The target is a CGNR zinc finger domain-containing protein from Actinomadura.

Target sequence: MAAAVALVNATTSTGGDDSADALRRLLRDNQFFWQEFDPRDAGDFRRWGRTLRPFFEMPGIEAAMALLNSLMLEIPMHPHLAEHEPHGLHMHYAPPSSGLPHRFRATTLMNLAELVVEHGLTRTGVCAADGCDRVYADTSRAGRRRFCSDACANRTNVAAFRARHRS

Starting binder: MSELKKIAYKLVDELLELMKSKGYKVDKNKKVSYKPNKNKPKSKRIEAGIAMAFNILLKQIESDEVNSEYLKQYIKALEEFKEALK

Here is the predicted structure of the unmutated complex.
Amino acid sequence: MAAAVALVNATTSTGGDDSADALRRLLRDNQFFWQEFDPRDAGDFRRWGRTLRPFFEMPGIEAAMALLNSLMLEIPMHPHLAEHEPHGLHMHYAPPSSGLPHRFRATTLMNLAELVVEHGLTRTGVCAADGCDRVYADTSRAGRRRFCSDACANRTNVAAFRARHRS
Amino acid sequence: MSELKKIAYKLVDELLELMKSKGYKVDKNKKVSYKPNKNKPKSKRIEAGIAMAFNILLKQIESDEVNSEYLKQYIKALEEFKEALK
């Protein structure tokens, strides 16, 4: 989940860094086979970020479901069990022997689909702070996040307090 | 052509007219685009996401092999887009 949000923000949000070096760090920070990253694939990751962003902007559950289902039909998918360091046994969703960009696409798409199954759209969106276009996903138990960061949440709360107490 | 496809195409045509009235550009292949107005509130910038999603869904609707269950979902998605753009 964090990987999908990080990619969308790096590639589509104001101030995002989608350089090849930044994309490699993004994969490393999300424990996603970052040592296999080839800088020549940076364009594939940028295109995927642009493709995913609309999910965070969907006006309702039917549109979000339709978008995710359409993407699942368009990209090759082959769910299978795999065993890799450091996590041992886990699910892969791309066909065996897929390159890193496609493994990332399949995994992030399925992570978004699973979040929708569990919580609908209550855990994802565009940051509620004025002037911010970053996206967020909240996998915490409480699930009340509306902001991309604590900084944006604090800025918004301070502004709202001042507006209510303006004389 | 199935009744569901007829319903979907009618809805696509209605939505395209609404989109034109809301500042979307529509090309001759019914592909839509939207350039955000930078002064627009962020909650109103969903138009770019709707444009990209619409193009994806229309491609699926136009497929000769579209599954009827998915087609029902696409129709519901188009209604949500229409409501959101009112």

All structures and effects on binding are computed, and none has been measured experimentally.

## Candidate 1: G49S and Y74F

In the starting binder, G49 on helix 2 makes a backbone hydrogen bond to target E57, while Y74 on helix 3 rests against target A66 and hydrogen-bonds to S70. Together, G49S and Y74F are predicted to be very harmful. No reliable binding pose emerges, so contacts cannot explain the loss or assign it to either mutation.

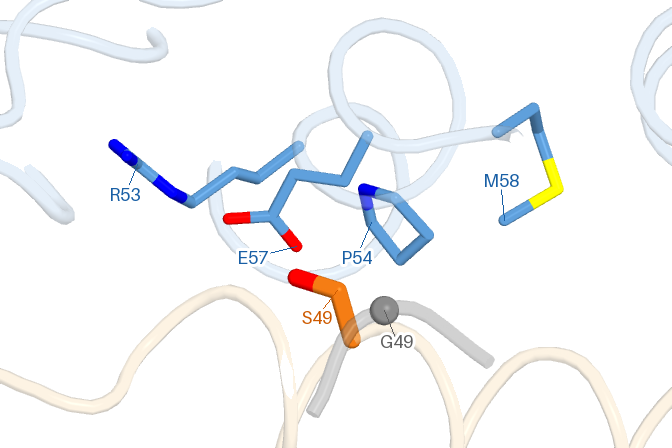
G49S overlaid on the earlier pose near target P54 and E57, with the old side chain gray, the new one orange and target residues blue. Each close-up shows one of several predicted models, with close polar atoms joined by dashes; the text follows the consensus of the predictions, so the two can differ.

## Candidate 2: G49L and M52D

G49L replaces the same glycine beside target E57, and M52D replaces a helix 2 methionine lying against target P54. Predicted affinity is far lower, and the binder cannot be placed with confidence. Leucine may be too bulky here, or aspartate too short and polar to cover the proline ring.

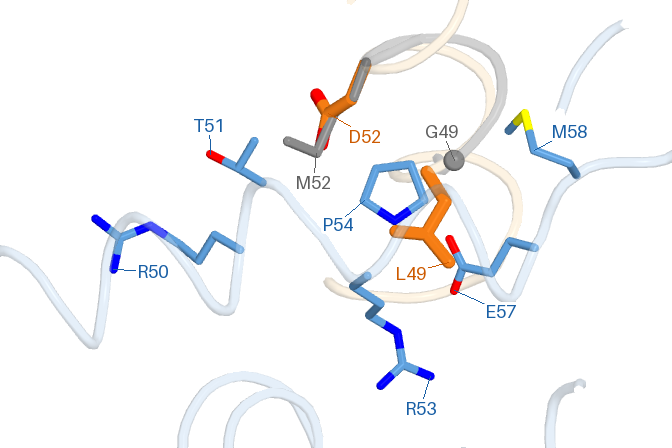
G49L and M52D overlaid on the earlier pose near target R50, P54 and E57.

## Candidate 3: I46R and E80P

I46R alters a helix 2 residue that grazes target E57 and P59. E80P removes a helix 3 glutamate that contacts target G60 and E62 and hydrogen-bonds to the backbone of E62 and A63. The result is a large predicted loss, with no dependable pose. Proline is the likely cause, since it cannot make those bonds and tends to disrupt helices.

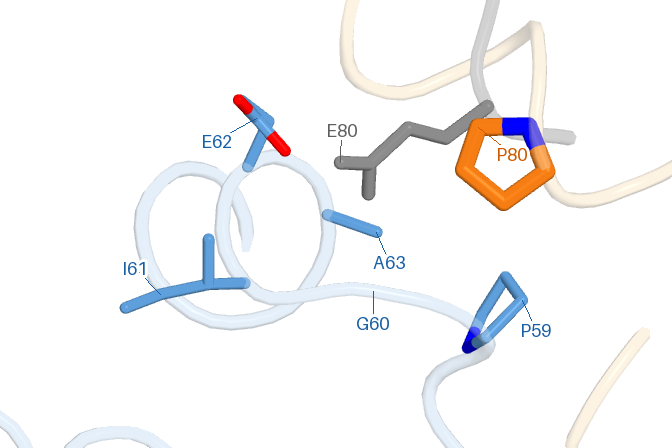
E80P beside target G60, E62 and A63.

## Candidate 4: I7E and Q60I

I7E changes a helix 1 residue without stable target contact, and Q60I changes a helix 2 glutamine that touches target S70. The candidate comes out behind in the prediction. Binder I60 still meets S70, and binder Q73 adds packing against target M65 and A66, so the contacts do not explain the decline.

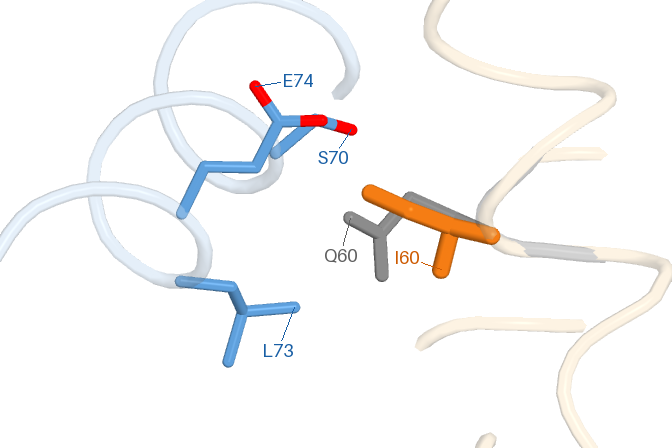
Q60I beside target S70, L73 and E74.

## Candidate 5: K42F and Q73K

K42F replaces a loop lysine resting on target D133, and Q73K replaces a helix 3 glutamine hydrogen-bonded to target N69. The modelled interface deteriorates sharply. Either polar contact could matter, but without a trustworthy pose the cause is unresolved. The starting design remains the incumbent.

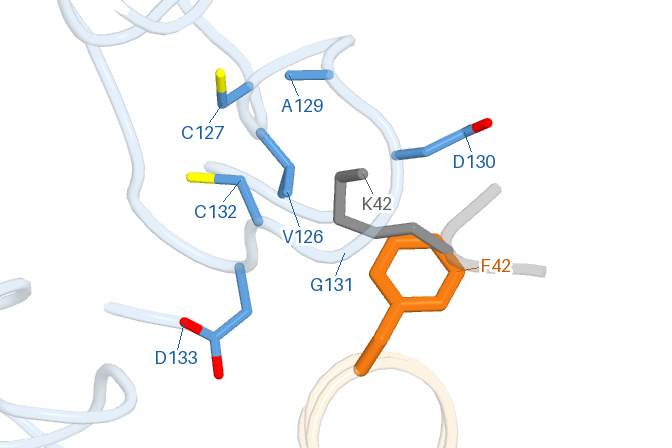
K42F overlaid on the earlier pose near target C127, C132 and D133.

## Candidate 6: G49S and M52K

G49S, at the glycine bonded to target E57, is now paired with M52K, at the methionine covering target P54. Predicted affinity is higher, and this candidate becomes the incumbent.

Binder S49 hydrogen-bonds to E57 and fits against both P54 and E57, while K52 preserves the P54 contact. Serine probably fills a small space, and lysine's long hydrocarbon stem can cover proline much as methionine does. G49S also appears in candidate 1, so its value may depend on the accompanying mutation.

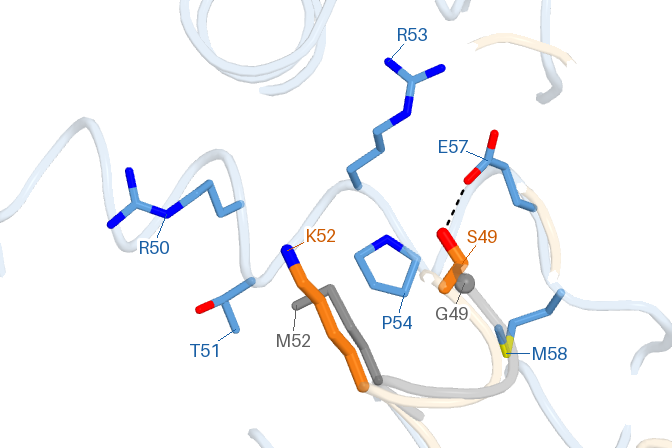
G49S and M52K beside target R50, P54 and E57.

## Candidate 7: A53L and Q60E

On helix 2, A53L enlarges an alanine facing target M58, and Q60E puts a charge on the residue touching target S70 and L73. The pair falls far behind the incumbent in the prediction.

Binder L53 reaches target M58, A63 and L67, but E60 only brushes its partners. Binder K52, Y74 and F81 lose interactions with target P54, S70 and M58, respectively. Leucine may wedge the surfaces apart, and glutamate may be repelled by nearby target E74.

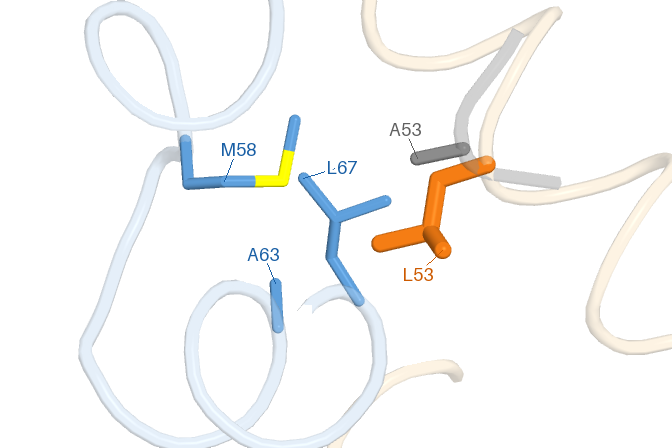
A53L beside target M58, A63 and L67.

## Candidate 8: I46R and L57I

I46R replaces an isoleucine that scarcely reaches target E57, and L57I reshapes a helix 2 side chain resting on target A66. The combination is predicted to be helpful, and both mutations are carried forward.

Binder R46 stays peripheral, whereas I57 contacts target L67 as well as A66. Binder A53 also gains target L67, and binder I56 gains target L71. A closer hydrophobic fit around I57 is the likely explanation, although neither mutation is tested alone.

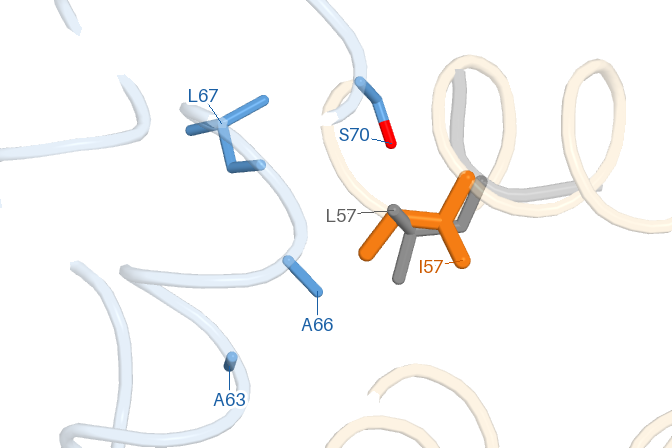
L57I beside target A66 and L67.

## Candidate 9: I56L and Q73K

I56L changes the helix 2 residue covering target L67 and L71. Q73K removes the glutamine that lies against target M65 and A66 and bonds to N69. Predicted affinity is essentially unchanged, and the incumbent stays.

Binder L56 keeps only L71, and K73 forms a salt bridge with target E62. Binder K59 and Q60 engage target E74, but binder A53, Y70 and Y74 lose interactions with target L67, L73 and S70, respectively. Gains and losses appear to cancel.

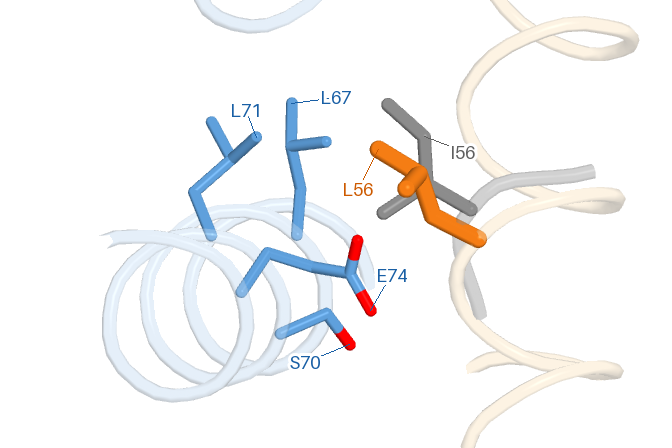
I56L beside target L67 and L71.

## Candidate 10: S63K and Y74F

S63K lengthens a loop residue with no lasting target contact. Y74F removes the hydroxyl from the tyrosine that sits on target A66 and bonds to S70. The outcome is a predicted gain, giving a new incumbent.

Binder K63 forms a salt bridge with target E74, to which binder Q60 now hydrogen-bonds. F74 still covers A66 without the S70 bond, while binder A77 loses target A63. The new interactions with E74 plausibly outweigh these losses. Both mutations of candidate 1 are now in the incumbent, suggesting that their effect depends on the surrounding sequence.

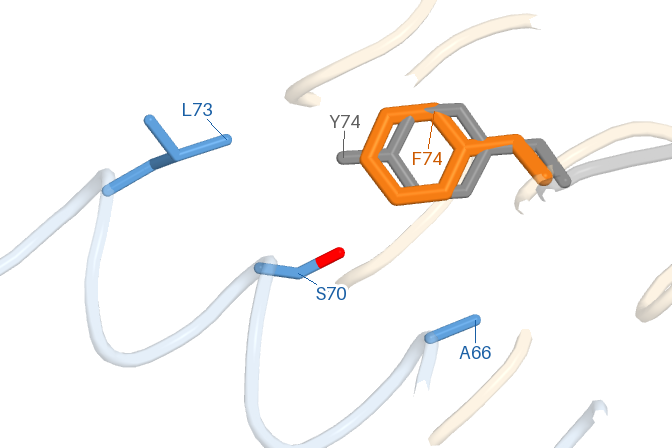
Y74F beside target A66, S70 and L73.

## Candidate 11: L18V and Y24F

L18V shortens a helix 1 side chain, and Y24F removes a hydroxyl in a loop. Neither original residue consistently touches the target. The pair is predicted to be harmless but is not adopted. The replacements also lack stable target contacts, which probably explains the tolerance.

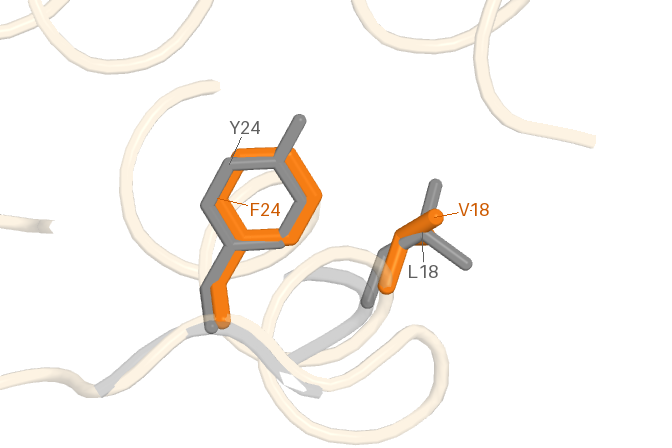
L18V and Y24F, with no target residue close enough to draw.

## Candidate 12: Y24F and S33T

Y24F is combined with S33T on strand 2, another position without persistent target contact. The prediction is about level with the incumbent, which is retained. Neither new residue engages the target, and although binder A77 regains target A63, no benefit is evident.

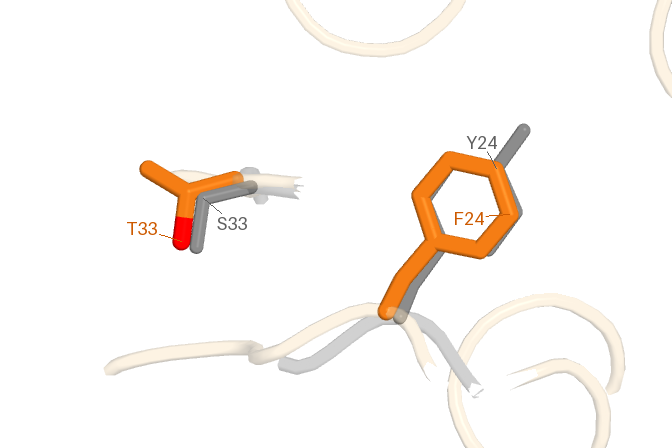
Y24F and S33T, with no target residue nearby.

## Candidate 13: N37G and K72E

N37G removes a loop side chain, and K72E reverses a charge on helix 3. Neither site has a regular partner on the target. The modelled interface neither improves nor deteriorates appreciably, and the incumbent stands. Both replacements remain unengaged, so the added flexibility and altered charge seem to matter little.

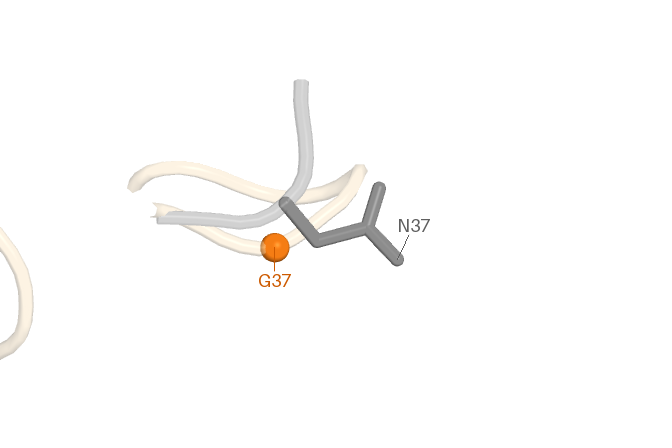
N37G, with no target residue in range.

## Candidate 14: L11E and E62Q

L11E adds a charge to binder helix 1, and E62Q removes one from binder helix 2, at sites lacking sustained target contact. Predicted affinity stays about the same, and neither mutation is kept. The new side chains likewise find no steady partner, the likely reason for the tie.

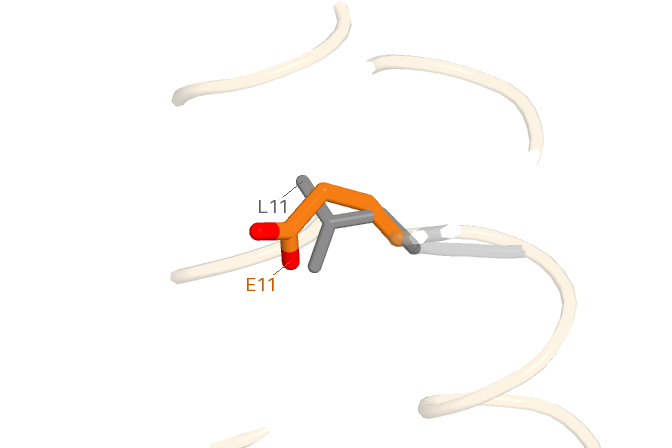
L11E, with no target residue near enough to show.

## Candidate 15: Y24F and N37G

Y24F and N37G alter two loop residues that have no stable hold on the target. Their combined effect is predicted to be neutral, leaving the incumbent in place. Neither replacement picks up a contact, consistent with their earlier appearances.

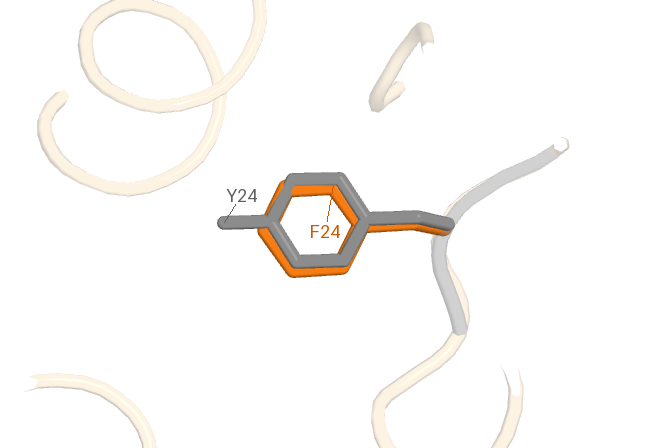
Y24F, with no target residue in its vicinity.

## What the predictions favor

The best design is candidate 10, which carries I46R, G49S, M52K, L57I, S63K and Y74F. It comes out far ahead of the start in the prediction, with a confidently modelled interface.

Final binder: MSELKKIAYKLVDELLELMKSKGYKVDKNKKVSYKPNKNKPKSKRREASIAKAFNIILKQIEKDEVNSEYLKQFIKALEEFKEALK

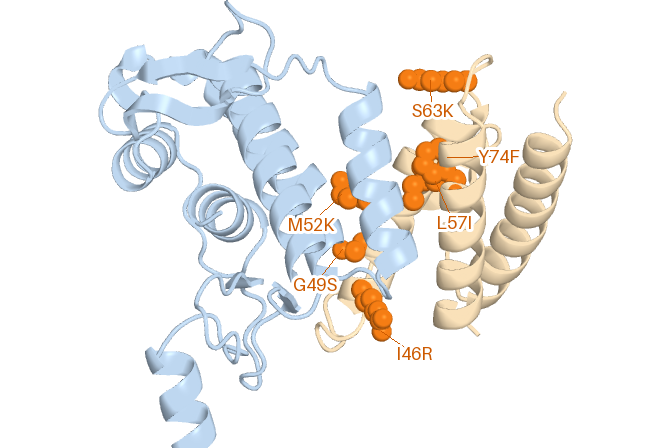
The final complex, with the target pale blue, the binder pale orange and side chains that differ from the start as orange spheres.

The predictions favor a closely fitted hydrophobic center. Binder A53, I56 and I57 cover target M58, A66, L67 and L71. From helix 3, binder Y70 meets target N69 and L73, F74 meets A66, and F81 and A84 cover the patch around P59. Position 53 appears best kept small, and the ring at 74 needs no hydroxyl in this design.

Around that center, the predictions favor complementary polar groups. Binder K59 and K63 form salt bridges with target E74, supported by the neutral amide of Q60. Binder R45 pairs with target D133, Q73 bonds to target N69, and the carboxylate of E80 meets the backbone of target E62 and A63 near the start of a helix. Beside target P54 and E57, the preferred pairing is a small hydrogen-bonding residue at 49 and a long side chain at 52.

The predictions argue against leucine at 49 or 53, aspartate at 52, isoleucine or glutamate at 60, phenylalanine at 42 and proline at 80, although each is seen only alongside a second mutation. Changes confined to positions without target contacts offer no predicted gain.